Side-chain replacements in a nanobody against a Pseudomonas BrnT family toxin

The site on this BrnT family toxin posed a mixed chemical problem. Its exposed strand backbone offered hydrogen bonds, while its nonpolar side chains lay among acidic ones, so a binder had to cover the former without burying unpaired charge. All structures and binding outcomes here were predicted from modelled interfaces, and none was measured.

Target sequence: MLIIYCGYDNRIRITYDPAKDACNVEERGLPFALVRDFEWSTALILEDDRFGYGKCRYRAMGYIGVRLHVVVFTPRGDAVHVISLRKANKREVKNYDQETQP

Starting nanobody sequence: DVQLVESGGGLVQAGGSLRVSCAASGRTDSIPLMGWFRQAPGKEREFVAAIMWFIGSTYYADSVKGRFTISRDSAKNTVYLQMNSLKPEDTAVYYCAAAKSFSAKGLINPSKYQYWGQGTQVTVSS

Computed backbone of the complex, before any changes:
């Protein structure tokens, strides 16, 4: 039997555009700083090719507390540059469960 | 495209240490997961360790936890596997692998990794 141990021993470095953060707070009540509490070890991460504008973006589905969220980010060095944060919809929860269940 | 080149394999006595490296080149900014698998003669390729490149989260097979450490050097696009307290059963060809997506379920599955190195032999003698 294979048992996988998650070793996460560094606080993730988060950056973001303050104007986008303020907009996300106003529209969704979700400050980007919450991404520091995002459970990366159990996240589903896929390249986000919806925009096609030559910059690498990722979509991560994962928990903040008991609720599944979606973070769109781009890597910058060793930091996660957050572009958007929202709660996952029902279809995304179902997809997450299917992709992460044994 | 991504190219992976392993190095650092060799012969070491039981109880010894060895570090293997995996240099990545090409479009490495699109790779969220890199890891190590190993294959002993007559056995299936098995998961050893992985690191989520951008976040730094690490994952280990139970058989190597506490003895092996995976790490990264972002400036060199290189992943390392530090292997301590080596045992004869660690003898295998060690393969570096990279995946375009990450999930906890998929990280132990070789079919979820799109890029593979050629492998480096690690031999642990008693």
């Amino acid at each position: 039997m294979l048992i996988i141990y998650c070793g996460y021993d560094n606080r993730i470095r988060i950056t973001y555009d303050p104007a986008k953060d303020a907009c996300n707070v106003e529209e969704r009540g979700l400050p980007f700083a919450l991404v520091r509490d995002f459970e990366w070890s159990t996240a589903l991460i896929l390249e986000d090719d919806r925009f096609g504008y030559g910059k690498c973006r990722y979509r991560a589905m994962g928990y903040i507390g008991v609720r599944l969220h979606v973070v769109v980010f781009t890597p910058r060095g060793d930091a996660v540059h957050v572009i958007s944060l929202r709660k996952a919809n029902k279809r995304e929860v179902k997809n997450y469960d299917q992709e992460t269940q044994p | 495209d991504v190219q992976l080149v392993e190095s650092g394999g060799g012969l070491v006595q039981a109880g010894g240490s060895l570090r293997v490296s995996c240099a990545a080149s090409g479009r490495t900014d699109s790779i969220p997961l890199m890891g190590w698998f190993r294959q002993a003669p007559g056995k299936e390729r098995e998961f050893v360790a992985a690191i989520m490149w951008f976040i730094g989260s690490t994952y280990y097979a139970d058989s190597v936890k506490g003895r092996f450490t995976i790490s990264r050097d972002s400036a060199k696009n290189t992943v390392y596997l530090q292997m301590n307290s080596l045992k004869p059963e660690d003898t295998a060809v060690y393969y570096c692998a990279a995946a375009k997506s990450f999930s906890a379920k998929g990280l132990i599955n070789p079919s979820k990794y799109q890029y593979w190195g050629q492998g480096t032999q690690v031999t642990v003698s008693s």

Numbering is sequential along each chain and follows no antibody convention. Each step made replacements in the binder and was compared with the baseline, the best design up to that point.

1. S30->H, in CDR1, appeared to leave predicted affinity about where it was. Serine had made a backbone hydrogen bond to target Y58, whereas histidine hydrogen-bonded to target E47 and lay against target C56. One set of contacts seemed to compensate for the other, and the starting design remained the baseline.

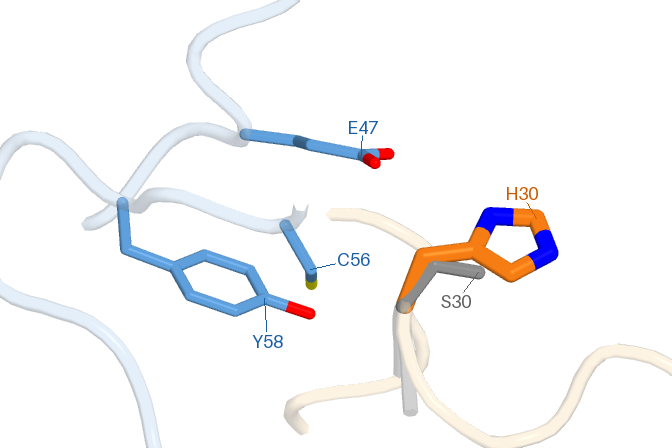
S30->H is shown near target E47, C56 and Y58, with the old side chain gray, the new one orange and target residues blue. Only one of the repeated predictions is pictured each time, with dashes for its possible hydrogen bonds; the text counts only contacts that most of the models share.

2. The predicted outcome of F54->R in CDR2 with S103->G in CDR3 was a large loss of binding. F54 had rested on target Y58 and P75, while S103 only grazed target A43, L44 and E99. The variant could not be placed reliably and was discarded. A charge may have suited the ring-lined patch poorly, or glycine may have loosened CDR3.

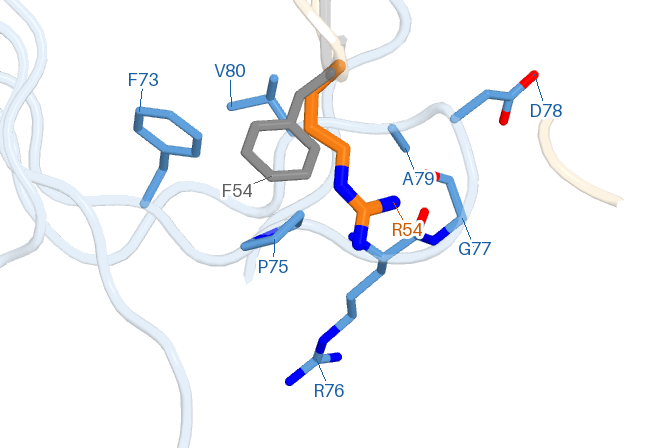
F54->R is overlaid on the baseline pose near target F73, P75, D78 and V80.

3. With A104->S in CDR3, the binder was predicted to rank below the baseline. Alanine had only brushed target S41 and A43, yet the serine variant had no dependable pose and was dropped. Those faint contacts did not explain the loss, though the position may prefer a nonpolar side chain.

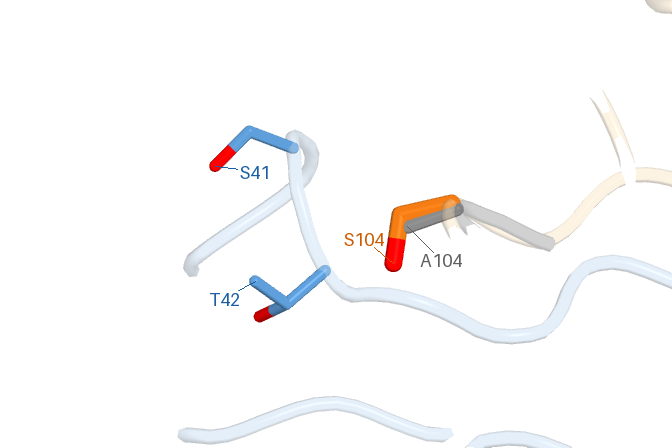
A104->S is shown beside target S41 and T42.

4. For the variant combining S30->F and P32->E in CDR1 with Y59->V in CDR2, predicted affinity declined sharply. Binder S30 and P32 had both engaged target Y58. Binder Y59 had covered target I4 and C6 and hydrogen-bonded to the backbone of target S41. No trustworthy pose emerged, and the set was rejected. Charge at a packing position and loss of the tyrosine were both plausible causes.

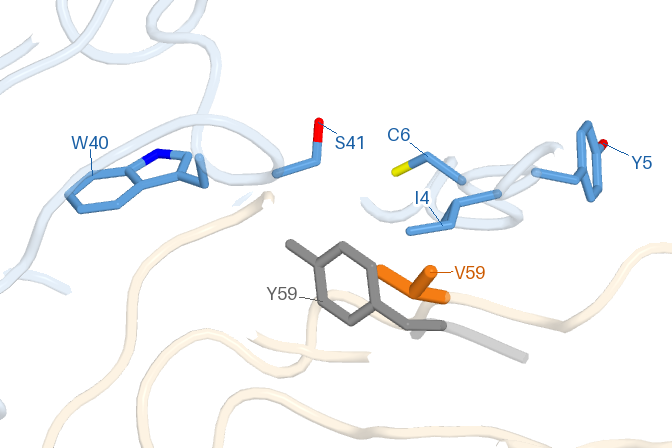
Y59->V is shown with target I4, C6, W40 and S41.

5. The variant carrying F54->L and S57->K, both in CDR2, was predicted to bind less strongly than the baseline. Leucine removed the flat ring that had met target Y58 and P75, and lysine put a long, charged chain where serine had scarcely reached target G7. The pose was uncertain, neither replacement could be singled out, and neither was kept.

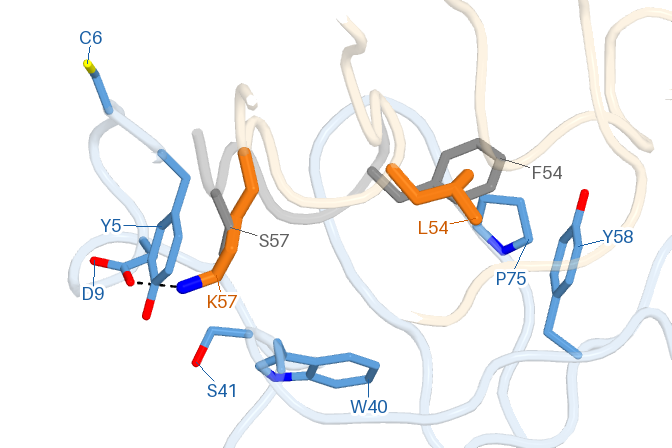
F54->L and S57->K are shown with target D9, W40, Y58 and P75.

6. Introducing S57->N in CDR2 with F102->W and K105->R in CDR3 made the binder a looser partner in the prediction. F102 had fitted against target S41, A43 and I45, pairing its backbone with that of I45, and K105 had run along target T100, Q101 and P102. Tryptophan might have been too bulky, but without a credible pose this remained conjecture. The baseline stood.

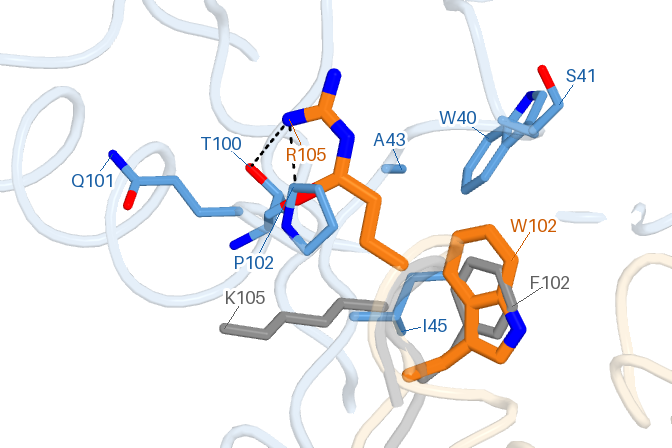
F102->W and K105->R are shown with target A43, I45, T100 and P102.

7. The CDR2 replacements F54->V, S57->I and Y59->S seemed to leave predicted affinity lower. Together they removed the rings that had covered target Y58 and P75 and target I4 and C6, and added a branched side chain near target G7. Lost nonpolar coverage was a reasonable explanation, although the variant's placement was unresolved. It was set aside.

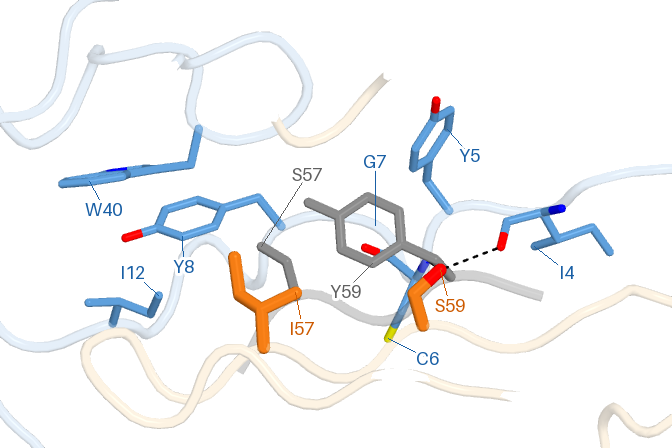
Y59->S and S57->I are shown with target I4, C6, G7 and W40.

8. The computed outcome of T58->I with Y59->N in CDR2 was essentially no change in binding. The pose shifted, and binder position 58 paired its backbone with target C6 instead of G7. Asparagine lost the tyrosine's packing and hydrogen bond, while binder D29 and I31 released target Y58 and binder M52 left target I45. In exchange, binder F54 reached target F73, and binder K100 and S101 engaged target E47. Y59 thus appeared dispensable in this altered arrangement, which was not adopted.

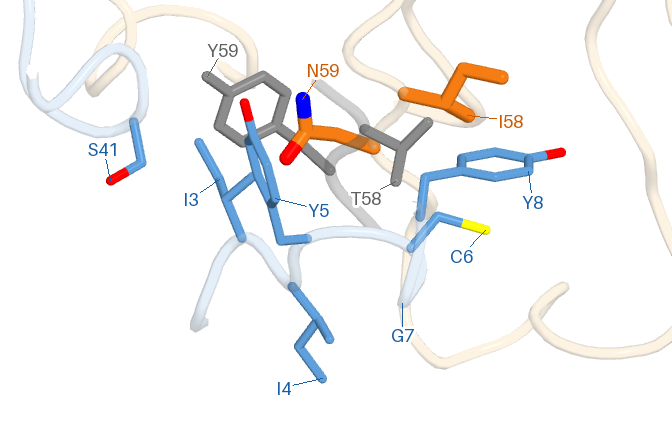
Y59->N and T58->I are shown along target I3 to Y8 and near S41.

9. With D29->E and P32->I in CDR1 and K105->R in CDR3, the binder was predicted to rank above the baseline. E29 kept the backbone hydrogen bond to target Y58. I32 retained proline's contact with that residue and extended to target I45, which binder M52 no longer touched. R105 hydrogen-bonded to the target backbone at Q98 rather than Q101 and lay along target E99 and T100. Binder K100 also gained a salt bridge to target E47. Isoleucine plausibly suited its nonpolar neighbours, but credit could not be divided, and all three replacements entered the baseline.

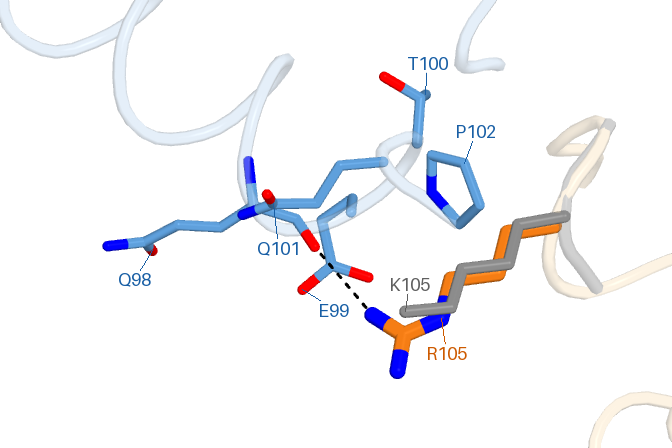
K105->R is shown beside target Q98 to P102.

10. For the variant with F54->Y in CDR2 and A104->I in CDR3, predicted affinity improved. Y54 kept an aromatic ring on target P75 but lost target Y58, I104 made only glancing contact with target S41, and binder M52 left target W40. The contacts did not account for the gain, though it was consistent with preferences for a ring at 54 and a nonpolar residue at 104. Both replacements were carried forward.

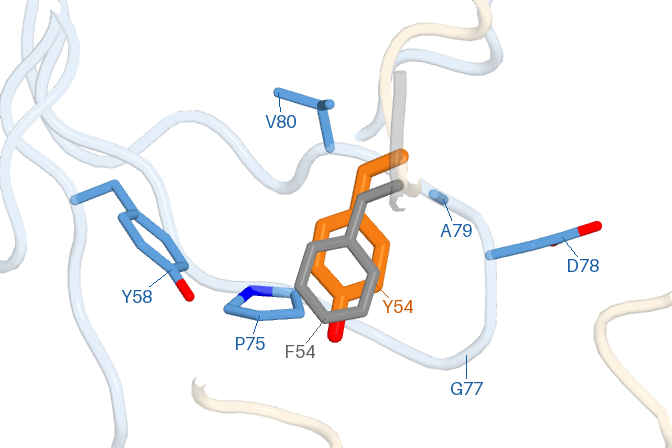
F54->Y is shown with target Y58, P75, D78 and V80.

11. The N109->Y variant, altered in CDR3, was predicted to bind about as strongly as the baseline. Neither residue made steady contact with the target. Binder T58 and Y60 gained hydrogen bonds to the target backbone at Y5 and I3, respectively, without evident benefit, and N109 was retained.

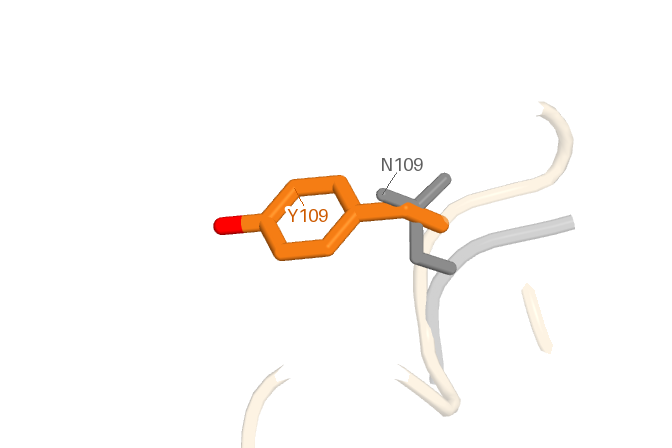
N109->Y is shown with no target residue close enough to be drawn.

12. Engineering S103->R into CDR3 gave the target a looser partner, according to the model. Where serine had made only faint contacts, arginine lay on target L44 and formed a salt bridge with target E99, and binder R105 gained packing along target T100 to P102. These additions did not explain the decline, though restraining and desolvating a long side chain may have cost more than they returned. S103 stayed.

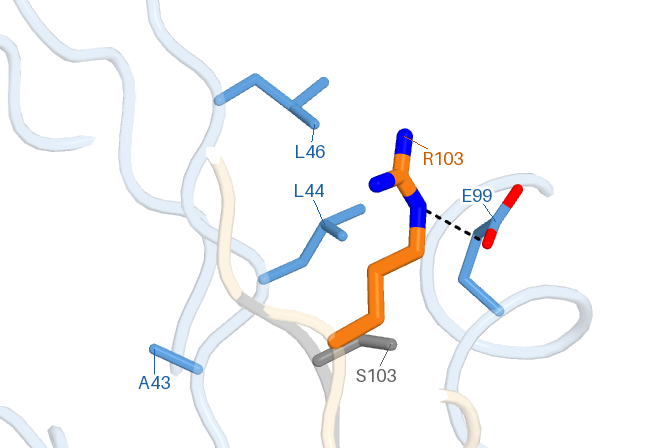
S103->R is shown with target A43, L44, L46 and E99.

13. S57->T in CDR2 with F102->M and S103->D in CDR3 appeared to leave predicted affinity far lower. T57, like serine, only skimmed the target. M102 kept the backbone pairing with target I45 but lost the ring's packing on A43 and I45, while D103 touched target L44 and brought a negative charge near target E99. Binder Y59 and R105 lost their hydrogen bonds to the target backbone at S41 and Q98, despite added packing elsewhere. Both the lost ring and repulsion may have contributed, although the opposite charge at 103 had also been unfavorable. None was kept.

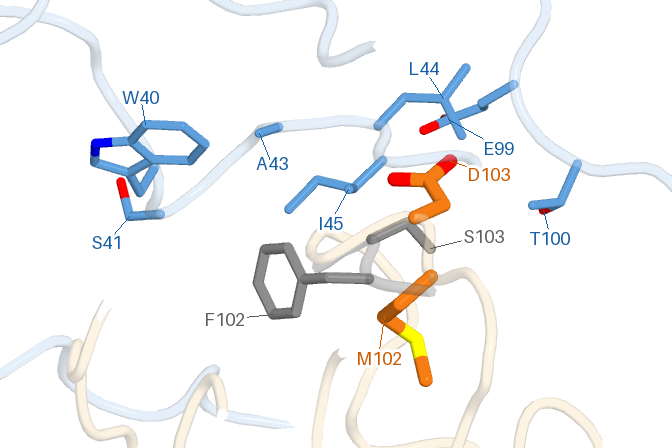
F102->M and S103->D are shown with target A43, L44, I45 and E99.

14. The predicted outcome of W53->T, in CDR2, was an improvement in binding. Neither side chain touched the target steadily, so contacts offered no explanation. A smaller residue may have let the loop present neighbouring Y54 and I55 more comfortably. This variant became the baseline.

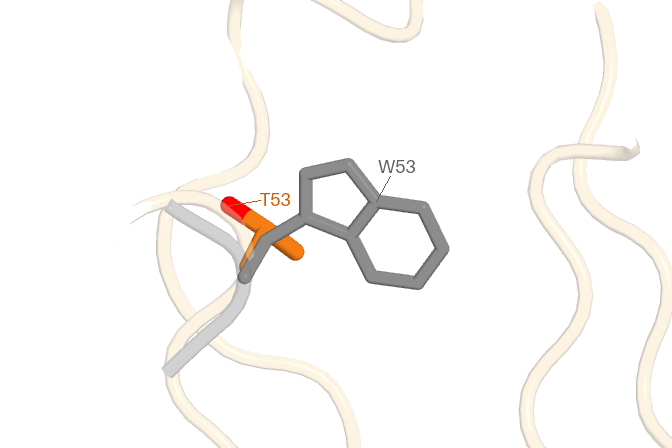
W53->T is shown with no target residue near enough to appear.

15. With I32->L in CDR1 and I55->V in CDR2, the binder was predicted to rank far below the baseline. L32 still met target I45 and Y58, but neighbouring I31 lost its backbone hydrogen bond to Y58. The shorter V55 kept target W40 and no longer reached target I12, while binder F102 gained contact with target S41. Both replacements preserved nonpolar character, suggesting that exact shape mattered at one or both positions. The isoleucines were retained.

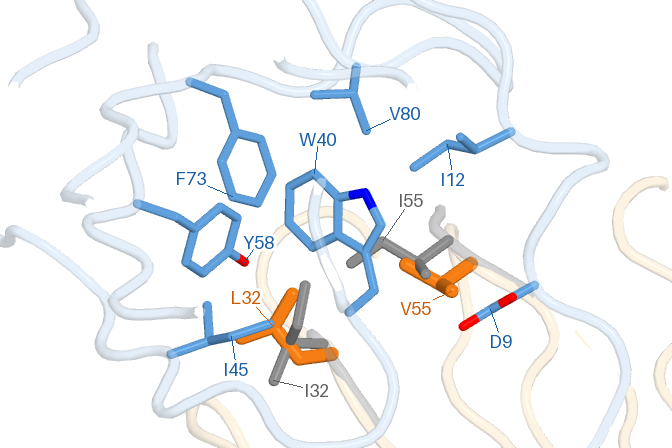
I55->V and I32->L are shown with target I12, W40, I45 and Y58.

16. For the variant with Y54->L and Y59->I in CDR2, computed affinity declined steeply. Y54 had rested on target P75, and Y59 had covered target I4, C6 and S41 while hydrogen-bonding to the S41 backbone. Aliphatic side chains could supply neither flat faces nor that bond, which may explain why no convincing pose was found. Both tyrosines stayed.

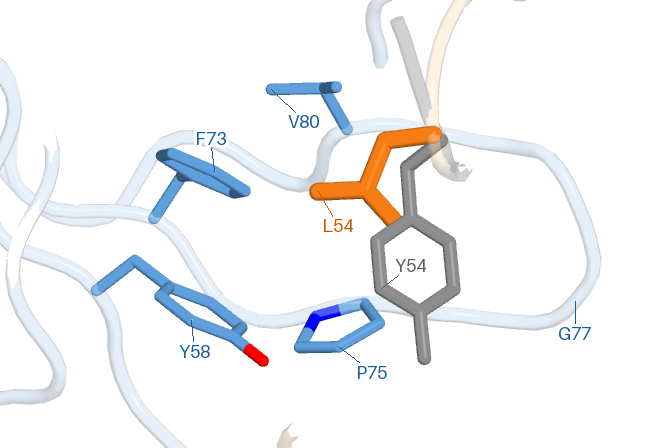
Y54->L is overlaid on the baseline pose near target Y58, F73, P75 and V80.

17. The G56->H variant, altered in CDR2, was predicted to bind about as strongly as the baseline. Histidine lay against target D9, which glycine had hardly reached, and binder Y54 and I104 gained contacts with target D78 and T42, respectively. The position apparently had room for a side chain but gained little from this one, and glycine was kept.

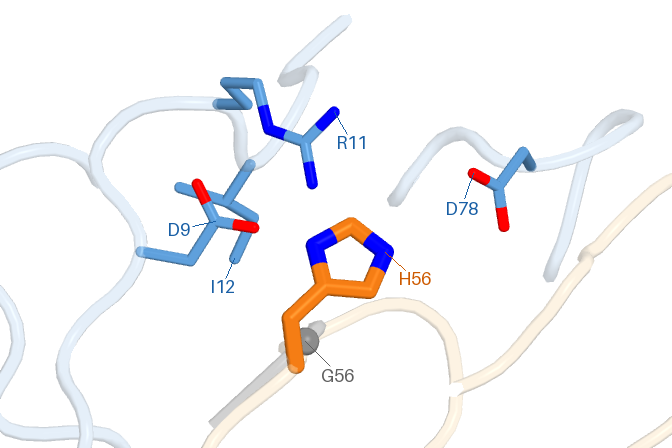
G56->H is shown with target D9, R11, I12 and D78.

The best design was that of step 14, carrying D29->E, P32->I, W53->T, F54->Y, A104->I and K105->R. Its interface was modelled with confidence, and it was predicted to bind far better than the starting nanobody.

Final sequence: DVQLVESGGGLVQAGGSLRVSCAASGRTESIILMGWFRQAPGKEREFVAAIMTYIGSTYYADSVKGRFTISRDSAKNTVYLQMNSLKPEDTAVYYCAAAKSFSIRGLINPSKYQYWGQGTQVTVSS

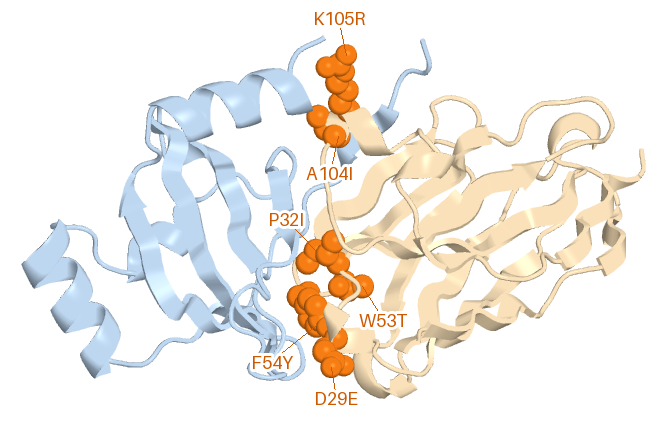
The whole final complex is shown with the target pale blue, the binder pale orange and side chains differing from the start as orange spheres.

The predictions favored a binder that combined backbone pairing with closely fitted nonpolar side chains. Binder T58, Y60 and D62 paired with the target backbone at G7, Y5 and I3, binder F102 paired with target I45, and binder residues 29 to 31 made backbone hydrogen bonds to target Y58. The favored side chains were isoleucine at 32 for target I45 and Y58, isoleucine at 55 for target I12 and W40, an aromatic ring at 54 for target P75, and phenylalanine at 102 for target A43 and I45. Tyrosine at 59 served target I4, C6 and S41 unless the pose shifted. Binder R27 and K100 balanced target E47, binder R72 balanced target D78, and binder R105 hydrogen-bonded to the target's C-terminal backbone.

Because most replacements came in groups, many of these preferences remained inferences. Single replacements supported threonine over tryptophan at 53, alanine over serine at 104, and serine over arginine at 103. The predictions argued against stripping rings from the packing positions, charging position 103, treating similar aliphatic residues as interchangeable, or assuming that added contacts meant tighter binding.